# Side-chain replacements in a minibinder against virginiamycin B lyase

The binder covers a surface of strands and loops on virginiamycin B lyase from an unclassified Streptomyces, where aromatic and aliphatic side chains lie among polar and charged ones.

Target sequence: MPRRPQFTAYDVSSGGTGPYSLATGPGPGGGALWFTYAGDGRIGRFVPGGGGLTSFALAPDSRPTVLTPGPDAALWFTLNGAGRIGRISGDGEVREYAPPTADSGPYGIATGPDGALWFTEMTPGRIGRLTPEGEFTEFPLAVPGAFPSMLVAGADGRALWCTLNQAHAVARVALDGTVTAHPLPTPGAAPVGIAVSPDGSVWCTEIAAGALARLAPDGRVTEHPLPDRETARPHAVTVAPDGTVWCTAWGTGRVCALAPDGTVLAYEQLPGEAPEPHGITTGPDGAVWTALERGELVRVD

Starting binder, 77 residues: MSEKSKRFFERFKKFFIEKFGVDEKDFDELPEDVKGAFYFVISIFAPDENIDPEKSAAINSYAKFLYKLFLKWKKER

Folding the sequences together gives this model.
Amino acid sequence: MPRRPQFTAYDVSSGGTGPYSLATGPGPGGGALWFTYAGDGRIGRFVPGGGGLTSFALAPDSRPTVLTPGPDAALWFTLNGAGRIGRISGDGEVREYAPPTADSGPYGIATGPDGALWFTEMTPGRIGRLTPEGEFTEFPLAVPGAFPSMLVAGADGRALWCTLNQAHAVARVALDGTVTAHPLPTPGAAPVGIAVSPDGSVWCTEIAAGALARLAPDGRVTEHPLPDRETARPHAVTVAPDGTVWCTAWGTGRVCALAPDGTVLAYEQLPGEAPEPHGITTGPDGAVWTALERGELVRVD
Amino acid sequence: MSEKSKRFFERFKKFFIEKFGVDEKDFDELPEDVKGAFYFVISIFAPDENIDPEKSAAINSYAKFLYKLFLKWKKER
């Protein structure tokens, strides 16, 4: 019988603002959780096990949003408000990069198999690529109004996968920028979060449909409703080292665990009043962690 | 949604209705697939409680995109 997840909350609030996106990055004791304070323009670093909390100021209106580990032992992030890409080293040195398209509101970012940073420009409908040396390439999407959202590197080392929130599809993005869209079975699914499991399956959240979709390596697509699909509003998804799929239910303040075959193993209320979970990741300690915009990082046991 | 996100949603709705001359009844009747884009946009901006939608180039860009979705829905309705 699967054990119910247990939660430990760590207060990282600052003036009523809290974490949005998180990733594992460099730090003492084998690593730290790095996260964005989207509301007041900071990057946070939290060391589990009593190593403390540090923050690094950016421009207050820059809105750092999604953050990912880079190819270079740094964290890379989108500055949604500033229309830029940022990089922060383990000791807090910040650099920023201006893409050719101004005011694009970049959102999703991931390190590609080619060692470049790939990101979404949601409203223009483009995929961007940035080398660590500062060179940009932009790839327009063929589908007008596709609203590309989140990206993840694929398992085969040859592509990334991207959610197309308003094309109701997941897209394979080859390293030359060629995009192949895969429609989701639910016509108005509106996918957001995306992750890849060890078997090469691509998982995405369907914020409007209240489900997770799985695209298996053989091309088969299955959809797995959350228990309260009408209100759940699943947002972010990650795959834990053991293959368990975890997602946040932004609308109901819960996390969901699914087996690799999509069976719902747990659907549990996060702690506190009206939690608002966004990012979810595997921490430096091997546990799953989620960011509660209310002001907490939560470890899932 | 949290109370913060609900407050931002109401501010964004007022801004959207006024900017584009949208009938509030039509806004309230948006289908879930179009609402999926609205929910996502709210999740991006609600963390900054003090953001002024009228002065944010980013919000205005998203609002124009959302208005195109609204018009497509209304035409096909």
């Amino acid at each position: 019988m699967p054990r119910r997840p247990q939660f430990t909350a760590y207060d990282v609030s600052s003036g009523g603002t809290g974490p949005y996106s998180l990733a594992t990055g460099p730090g003492p004791g084998g690593g730290a959780l790095w996260f964005t304070y989207a509301g007041d323009g900071r990057i946070g670093r939290f060391v589990p096990g009593g190593g403390g909390l540090t923050s690094f100021a950016l421009a207050p209106d820059s809105r750092p949003t999604v953050l990912t580990p880079g190819p270079d032992a740094a964290l890379w992030f989108t500055l949604n408000g500033a229309g830029r890409i940022g990089r922060i080293s383990g000791d807090g040195e910040v650099r920023e990069y201006a893409p050719p398209t101004a005011d694009s509101g970049p959102y999703g970012i991931a390190t590609g198999p080619d060692g470049a940073l790939w990101f979404t420009e949601m409203t223009p409908g483009r995929i961007g690529r940035l080398t660590p040396e500062g060179e940009f390439t932009e790839f327009p999407l063929a589908v007008p109004g596709a609203f590309p959202s989140m990206l993840v590197a694929g398992a085969d080392g040859r592509a990334l996968w991207c959610t197309l929130n308003q094309a109701h599809a997941v897209a394979r993005v080859a390293l030359d920028g060629t995009v192949t869209a895969h429609p989701l079975p639910t016509p108005g699914a509106a996918p957001v979060g995306i992750a890849v499991s060890p078997d090469g399956s691509v998982w995405c959240t369907e914020i409007a449909a209240g489900a997770l979709a799985r695209l298996a390596p053989d091309g088969r697509v299955t959809e797995h409703p959350l228990p309260d699909r009408e209100t759940a509003r699943p947002h972010a998804v990650t795959v834990a080292p053991d293959g368990t799929v975890w997602c946040t239910a932004w609308g109901t303040g819960r996390v969901c665990a699914l087996a690799p075959d999509g069976t719902v193993l747990a659907y549990e209320q996060l702690p506190g009043e009206a939690p608002e979970p966004h990012g979810i990741t595997t921490g430096p300690d091997g546990a799953v962690w989620t960011a509660l915009e209310r002001g907490e990082l939560v470890r899932v046991d | 949604m949290s109370e913060k996100s609900k407050r931002f949603f109401e501010r964004f709705k007022k801004f959207f209705i006024e900017k584009f001359g949208v009938d509030e009844k039509d806004f309230d009747e948006l289908p879930e697939d179009v609402k999926g884009a609205f929910y996502f946009v709210i999740s991006i901006f609600a963390p900054d409680e003090n953001i002024d939608p009228e002065k944010s180039a980013a919000i205005n860009s998203y609002a124009k995109f959302l208005y195109k979705l609204f018009l497509k829905w209304k035409k096909e309705r």

All structures and outcomes here are computed predictions, and none has been measured.

The binder's helix 3 supplies much of the interface, reaching the target's Y107, F147, R233 and W250. Helix 4 lies against target residues T123, F147 and Q166, while the binder's N-terminal region meets the target's E276 and E293.

## S61N

Binder S61, in helix 4, hydrogen-bonds to target T123. Asparagine here is predicted to stabilize the complex and is carried forward. It keeps that bond, rests against T123 and adds a hydrogen bond to the backbone of target D103. The longer amide probably bridges a gap that serine cannot.

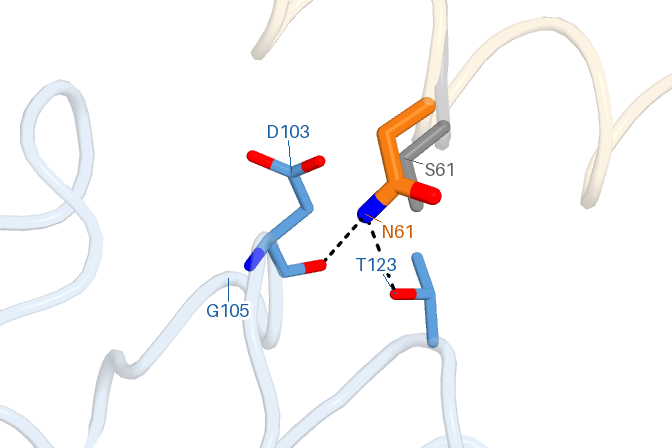
S61N, with the old side chain gray, the new one orange, and target D103, G105 and T123 blue. In every panel, a dashed line is a polar contact in that particular model; some don't hold up in repeat predictions, and the text doesn't count them.

## A46I

In helix 3, binder A46 only grazes target E293. Isoleucine is predicted to destabilize the complex relative to the best design so far, so alanine stays. The new side chain contacts target W250 and E293, but binder I42 loses W250, and binder S2 and P47 also lose packing. The added bulk may displace its neighbors.

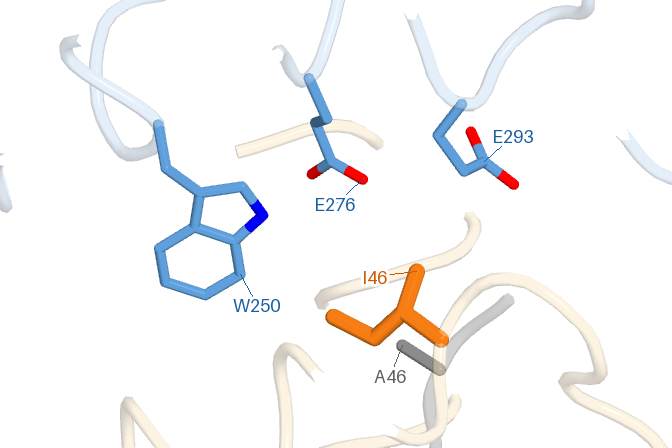
A46I beside target W250, E276 and E293.

## F65Y

Binder F65, in helix 4, lies against target T123, G145, F147 and Q166. Tyrosine leaves predicted stability about the same and is not adopted. It trades the Q166 contact for a hydrogen bond to the G145 backbone, plausibly an even exchange.

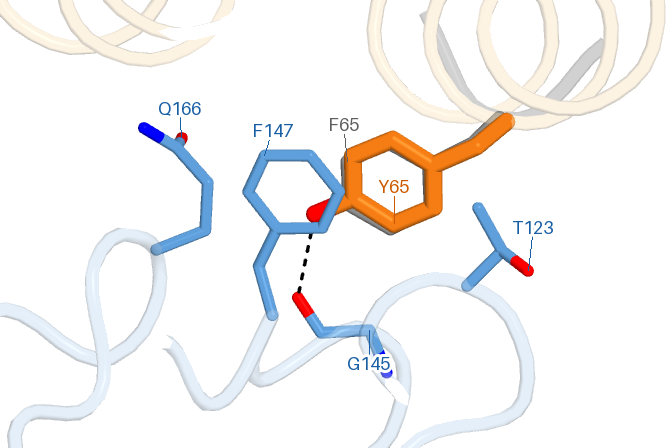
F65Y with target T123, G145, F147 and Q166.

## S2K

Binder S2, in the N-terminal loop, hydrogen-bonds to target E276 through both backbone and side chain. The candidate is predicted to be about as stable as the best design so far, and serine stays. Lysine rests on target P275 and E276 without those bonds, but a new backbone hydrogen bond from binder S5 to E276 may compensate.

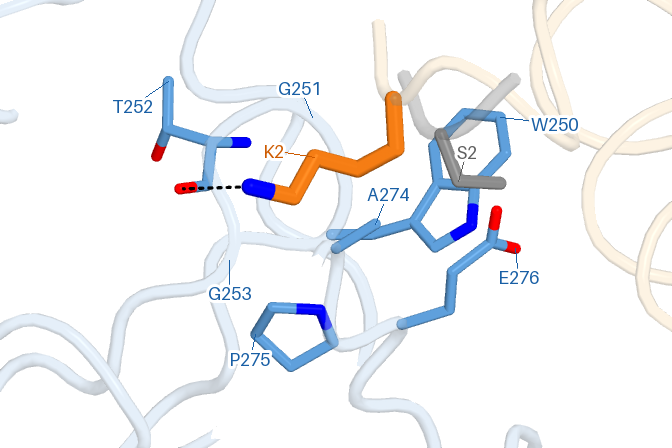
S2K near target W250, A274, P275 and E276.

## L69E

Binder L69, in helix 4, sits against target Q166. The prediction is that glutamate destabilizes the complex, so leucine remains. Glutamate hardly reaches target G145 and Q166, and binder M1, V41 and S43 lose contacts elsewhere. A charge without a partner is probably a poor substitute for leucine's packing.

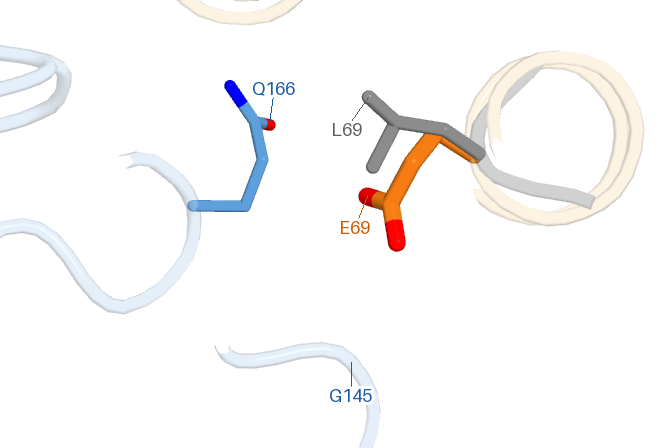
L69E beside target G145 and Q166.

## F65L

This replacement removes the binder ring that spans target T123, G145, F147 and Q166. It is predicted to destabilize the complex and is dropped. Leucine retains only F147, while binder I44 and N61 lose hydrogen bonds. Since tyrosine is tolerated, the site seems to need the reach of an aromatic ring.

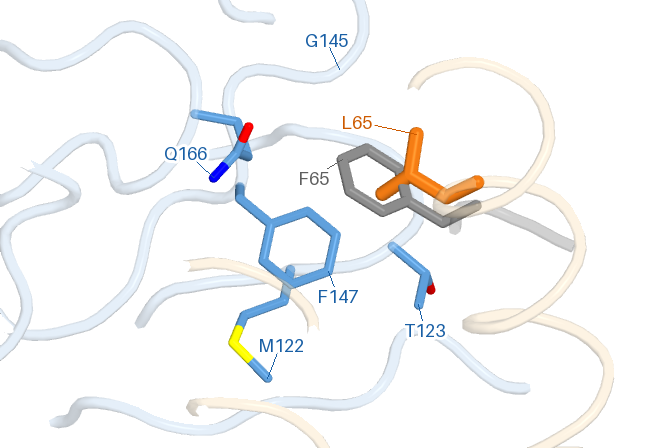
F65L among target M122, T123, G145, F147 and Q166.

## D33L

Binder D33, early in helix 3, touches target G188 and hydrogen-bonds through its backbone to target Q166. Leucine is predicted to destabilize the complex greatly and is discarded. It still touches G188, but the Q166 bond disappears and binder A37 loses target F147. A bulky nonpolar group may keep this end of the helix from seating.

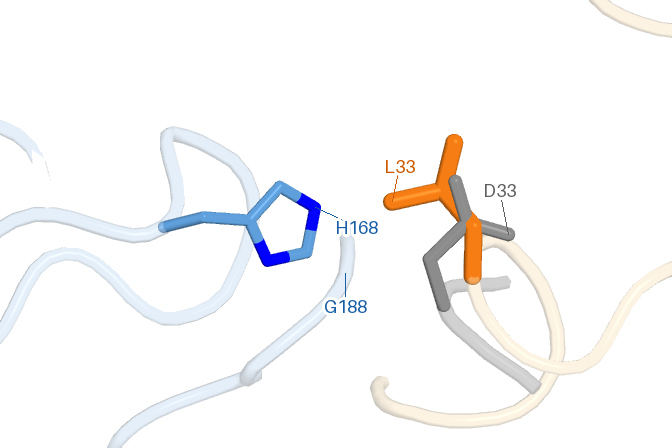
D33L near target H168 and G188.

## Y39W

In helix 3, binder Y39 lies against target I207 and R233 and hydrogen-bonds to the arginine. Predicted stability hardly changes with tryptophan, so tyrosine stays. Only the packing against R233 survives, which suggests that the other contacts are dispensable or that the larger ring offsets their loss.

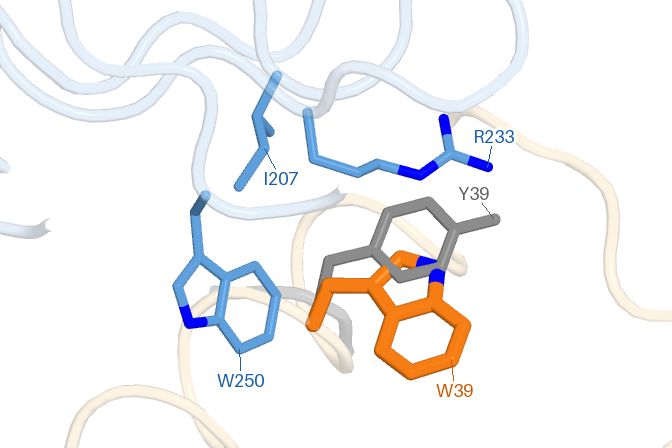
Y39W with target I207, R233 and W250.

## F45Y

Binder F45, in helix 3, rests against target R63. Adding a hydroxyl is predicted to destabilize the complex, and phenylalanine is retained. Tyrosine keeps R63 and hydrogen-bonds to target N80, but binder Y62 loses its bond to target G105, and binder P47 loses target Y20. The new bond may cost more in rearrangement than it returns.

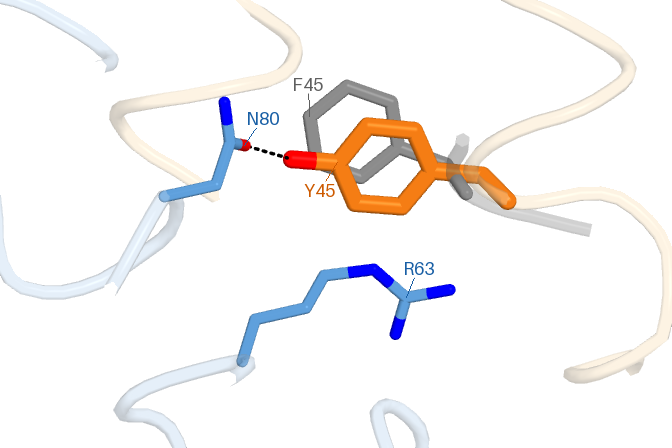
F45Y beside target R63 and N80.

## Y39D

Here aspartate replaces the binder tyrosine that contacts target I207 and R233. The change is predicted to be roughly neutral and is not kept. Aspartate forms a salt bridge with R233, perhaps making up for the missing ring. Tyrosine, tryptophan and aspartate all engage this arginine, with similar results.

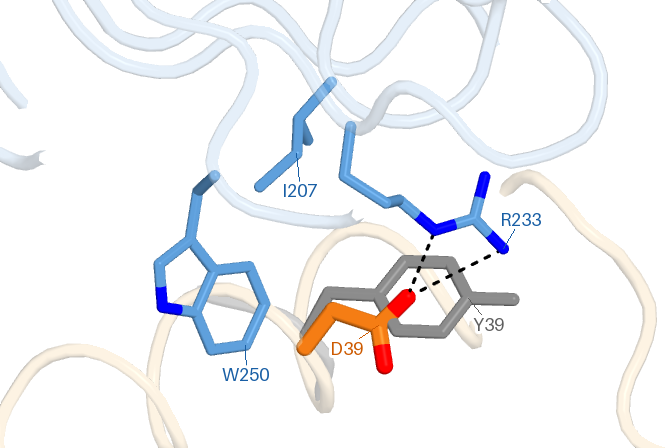
Y39D with target I207, R233 and W250.

## D33S

This candidate puts serine in place of binder D33, which contacts target Q166 and G188. It is predicted to stabilize the complex and becomes the best design so far, with S61N retained. Serine makes the same contacts, so they do not explain the gain. Considering leucine too, a small, uncharged polar residue may simply fit best.

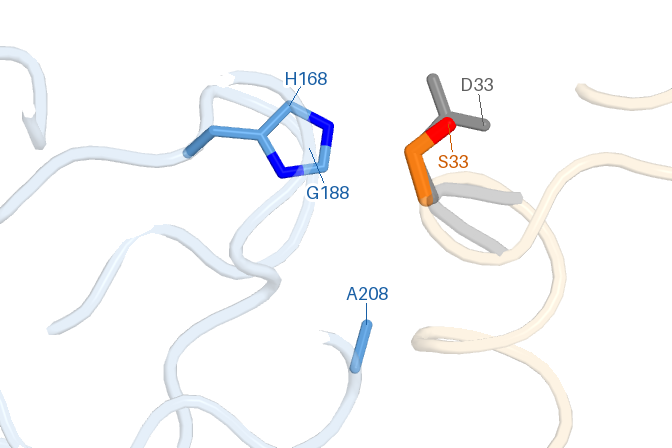
D33S near target H168, G188 and A208.

## P47R

Binder P47, in the loop after helix 3, touches target Y20 and E293. Arginine has little predicted effect on stability, and proline stays. The arginine reaches target E276, E293 and R294. Among other shifts, binder D48 gains a salt bridge while binder K4 loses one, so gains and losses may cancel.

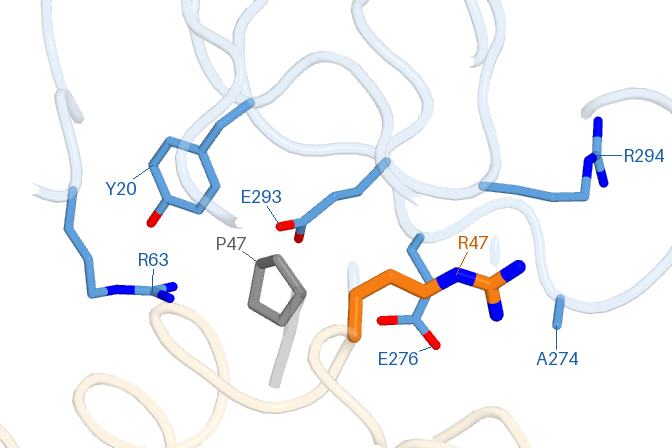
P47R among target Y20, R63, E276, E293 and R294.

## K4R

In helix 1, binder K4 forms a salt bridge with target E293. With arginine the complex is predicted to be about equally stable, so lysine remains. Arginine pairs with both target E276 and E293, and binder D48 pairs with target R63. Extra salt bridges may add little because charged groups must shed water to form them.

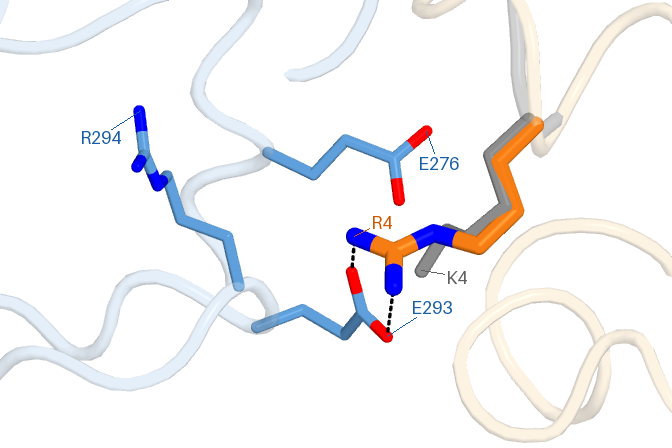
K4R beside target E276, E293 and R294.

## F40I

Binder F40, in helix 3, nestles among target Y107, M122, F147, S149 and V192. Isoleucine is predicted to stabilize the complex and joins S61N and D33S. It exchanges S149 for target N165 and keeps the rest. Binder A37 gains a backbone hydrogen bond to N165, and binder K4 and E32 add contacts, although V41 and S43 lose some. The smaller, branched side chain may let the helix settle more favorably.

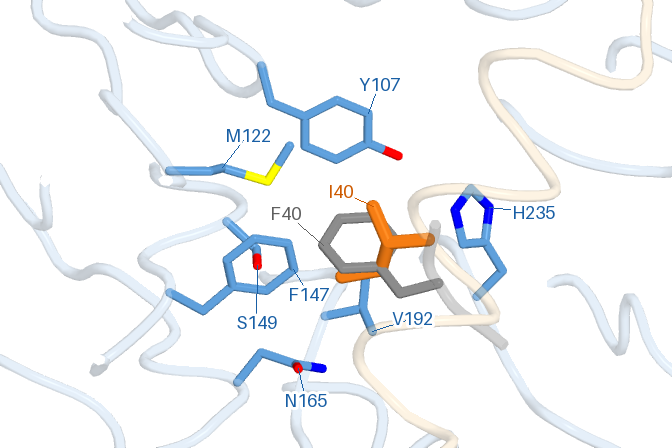
F40I among target Y107, M122, F147, S149, N165 and V192.

## A37H

Binder A37, in helix 3, touches target F147 and Q166, with its backbone bonded to target N165. Histidine is predicted to destabilize the complex and is set aside. The local contacts persist, but binder N61 loses its bond to target T123, and binder Y62 loses its bond to target G105 and its packing against N80. The larger residue may nudge helix 4 out of place.

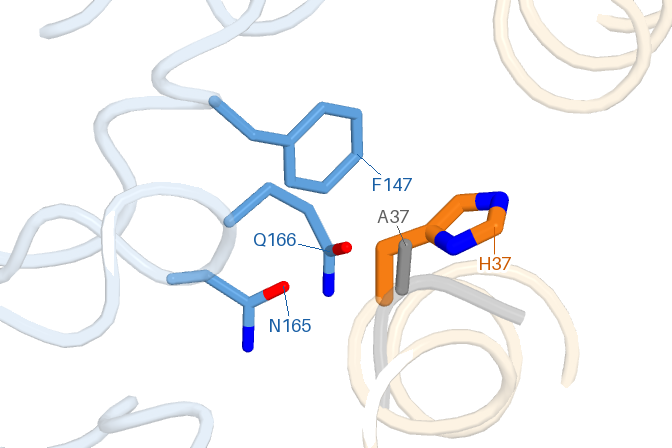
A37H with target F147, N165 and Q166.

## Y62L

Binder Y62, in helix 4, contacts target N80, M122, T123 and F147 and hydrogen-bonds to N80 and the G105 backbone. Leucine leaves predicted stability essentially unchanged, and tyrosine is kept. Only the T123 and F147 contacts remain, while binder D48 and A58 gain packing against target R63 and G81, respectively. These gains may compensate, or the tyrosine's bonds may contribute little.

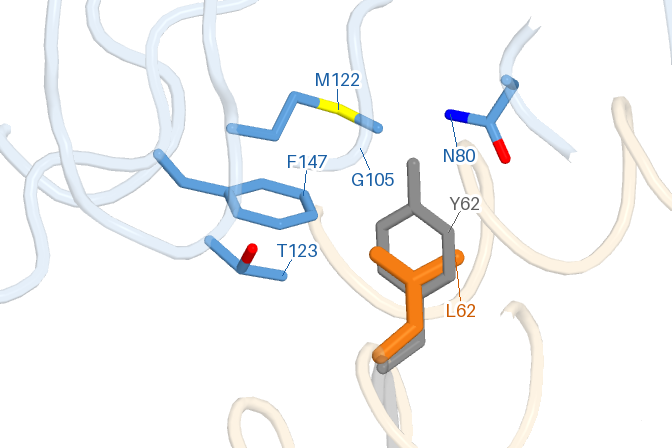
Y62L among target N80, G105, M122, T123 and F147.

## D33S + F40I + S61N

The best design overall combines these three replacements, which together are predicted to stabilize the complex greatly relative to the start. Its interface is modelled with confidence.

Final binder sequence: MSEKSKRFFERFKKFFIEKFGVDEKDFDELPESVKGAFYIVISIFAPDENIDPEKSAAINNYAKFLYKLFLKWKKER

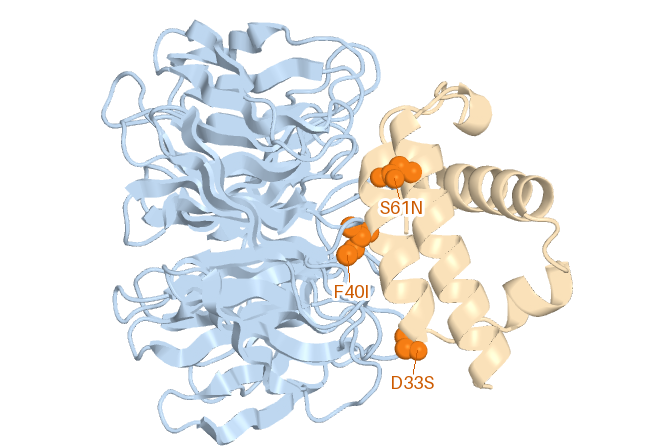
The whole final complex, with the target pale blue, the binder pale orange and the side chains of D33S + F40I + S61N as orange spheres.

## What this target wants from a binder

The predictions favor an interface carried by binder helices 3 and 4. Position 40 suits a compact hydrophobic residue, with isoleucine preferred to phenylalanine in the patch around target Y107, M122 and F147. Binder positions 33, 37 and 46 do best small: serine at the first and alanine at the others. On helix 4, the predictions favor asparagine at 61 to reach the backbone of target D103, an aromatic ring at 65, and leucine over glutamate at 69.

Binder positions 2, 4, 39, 47 and 62 tolerate the alternatives tried, though every variant at 39 still engages target R233. The replacements to avoid are bulky ones at binder 33, 37 or 46, loss of the ring at 65, an acid at 69 and tyrosine at 45. A new local contact is no guarantee of higher predicted stability, so each replacement needs judging by its effect across the whole interface.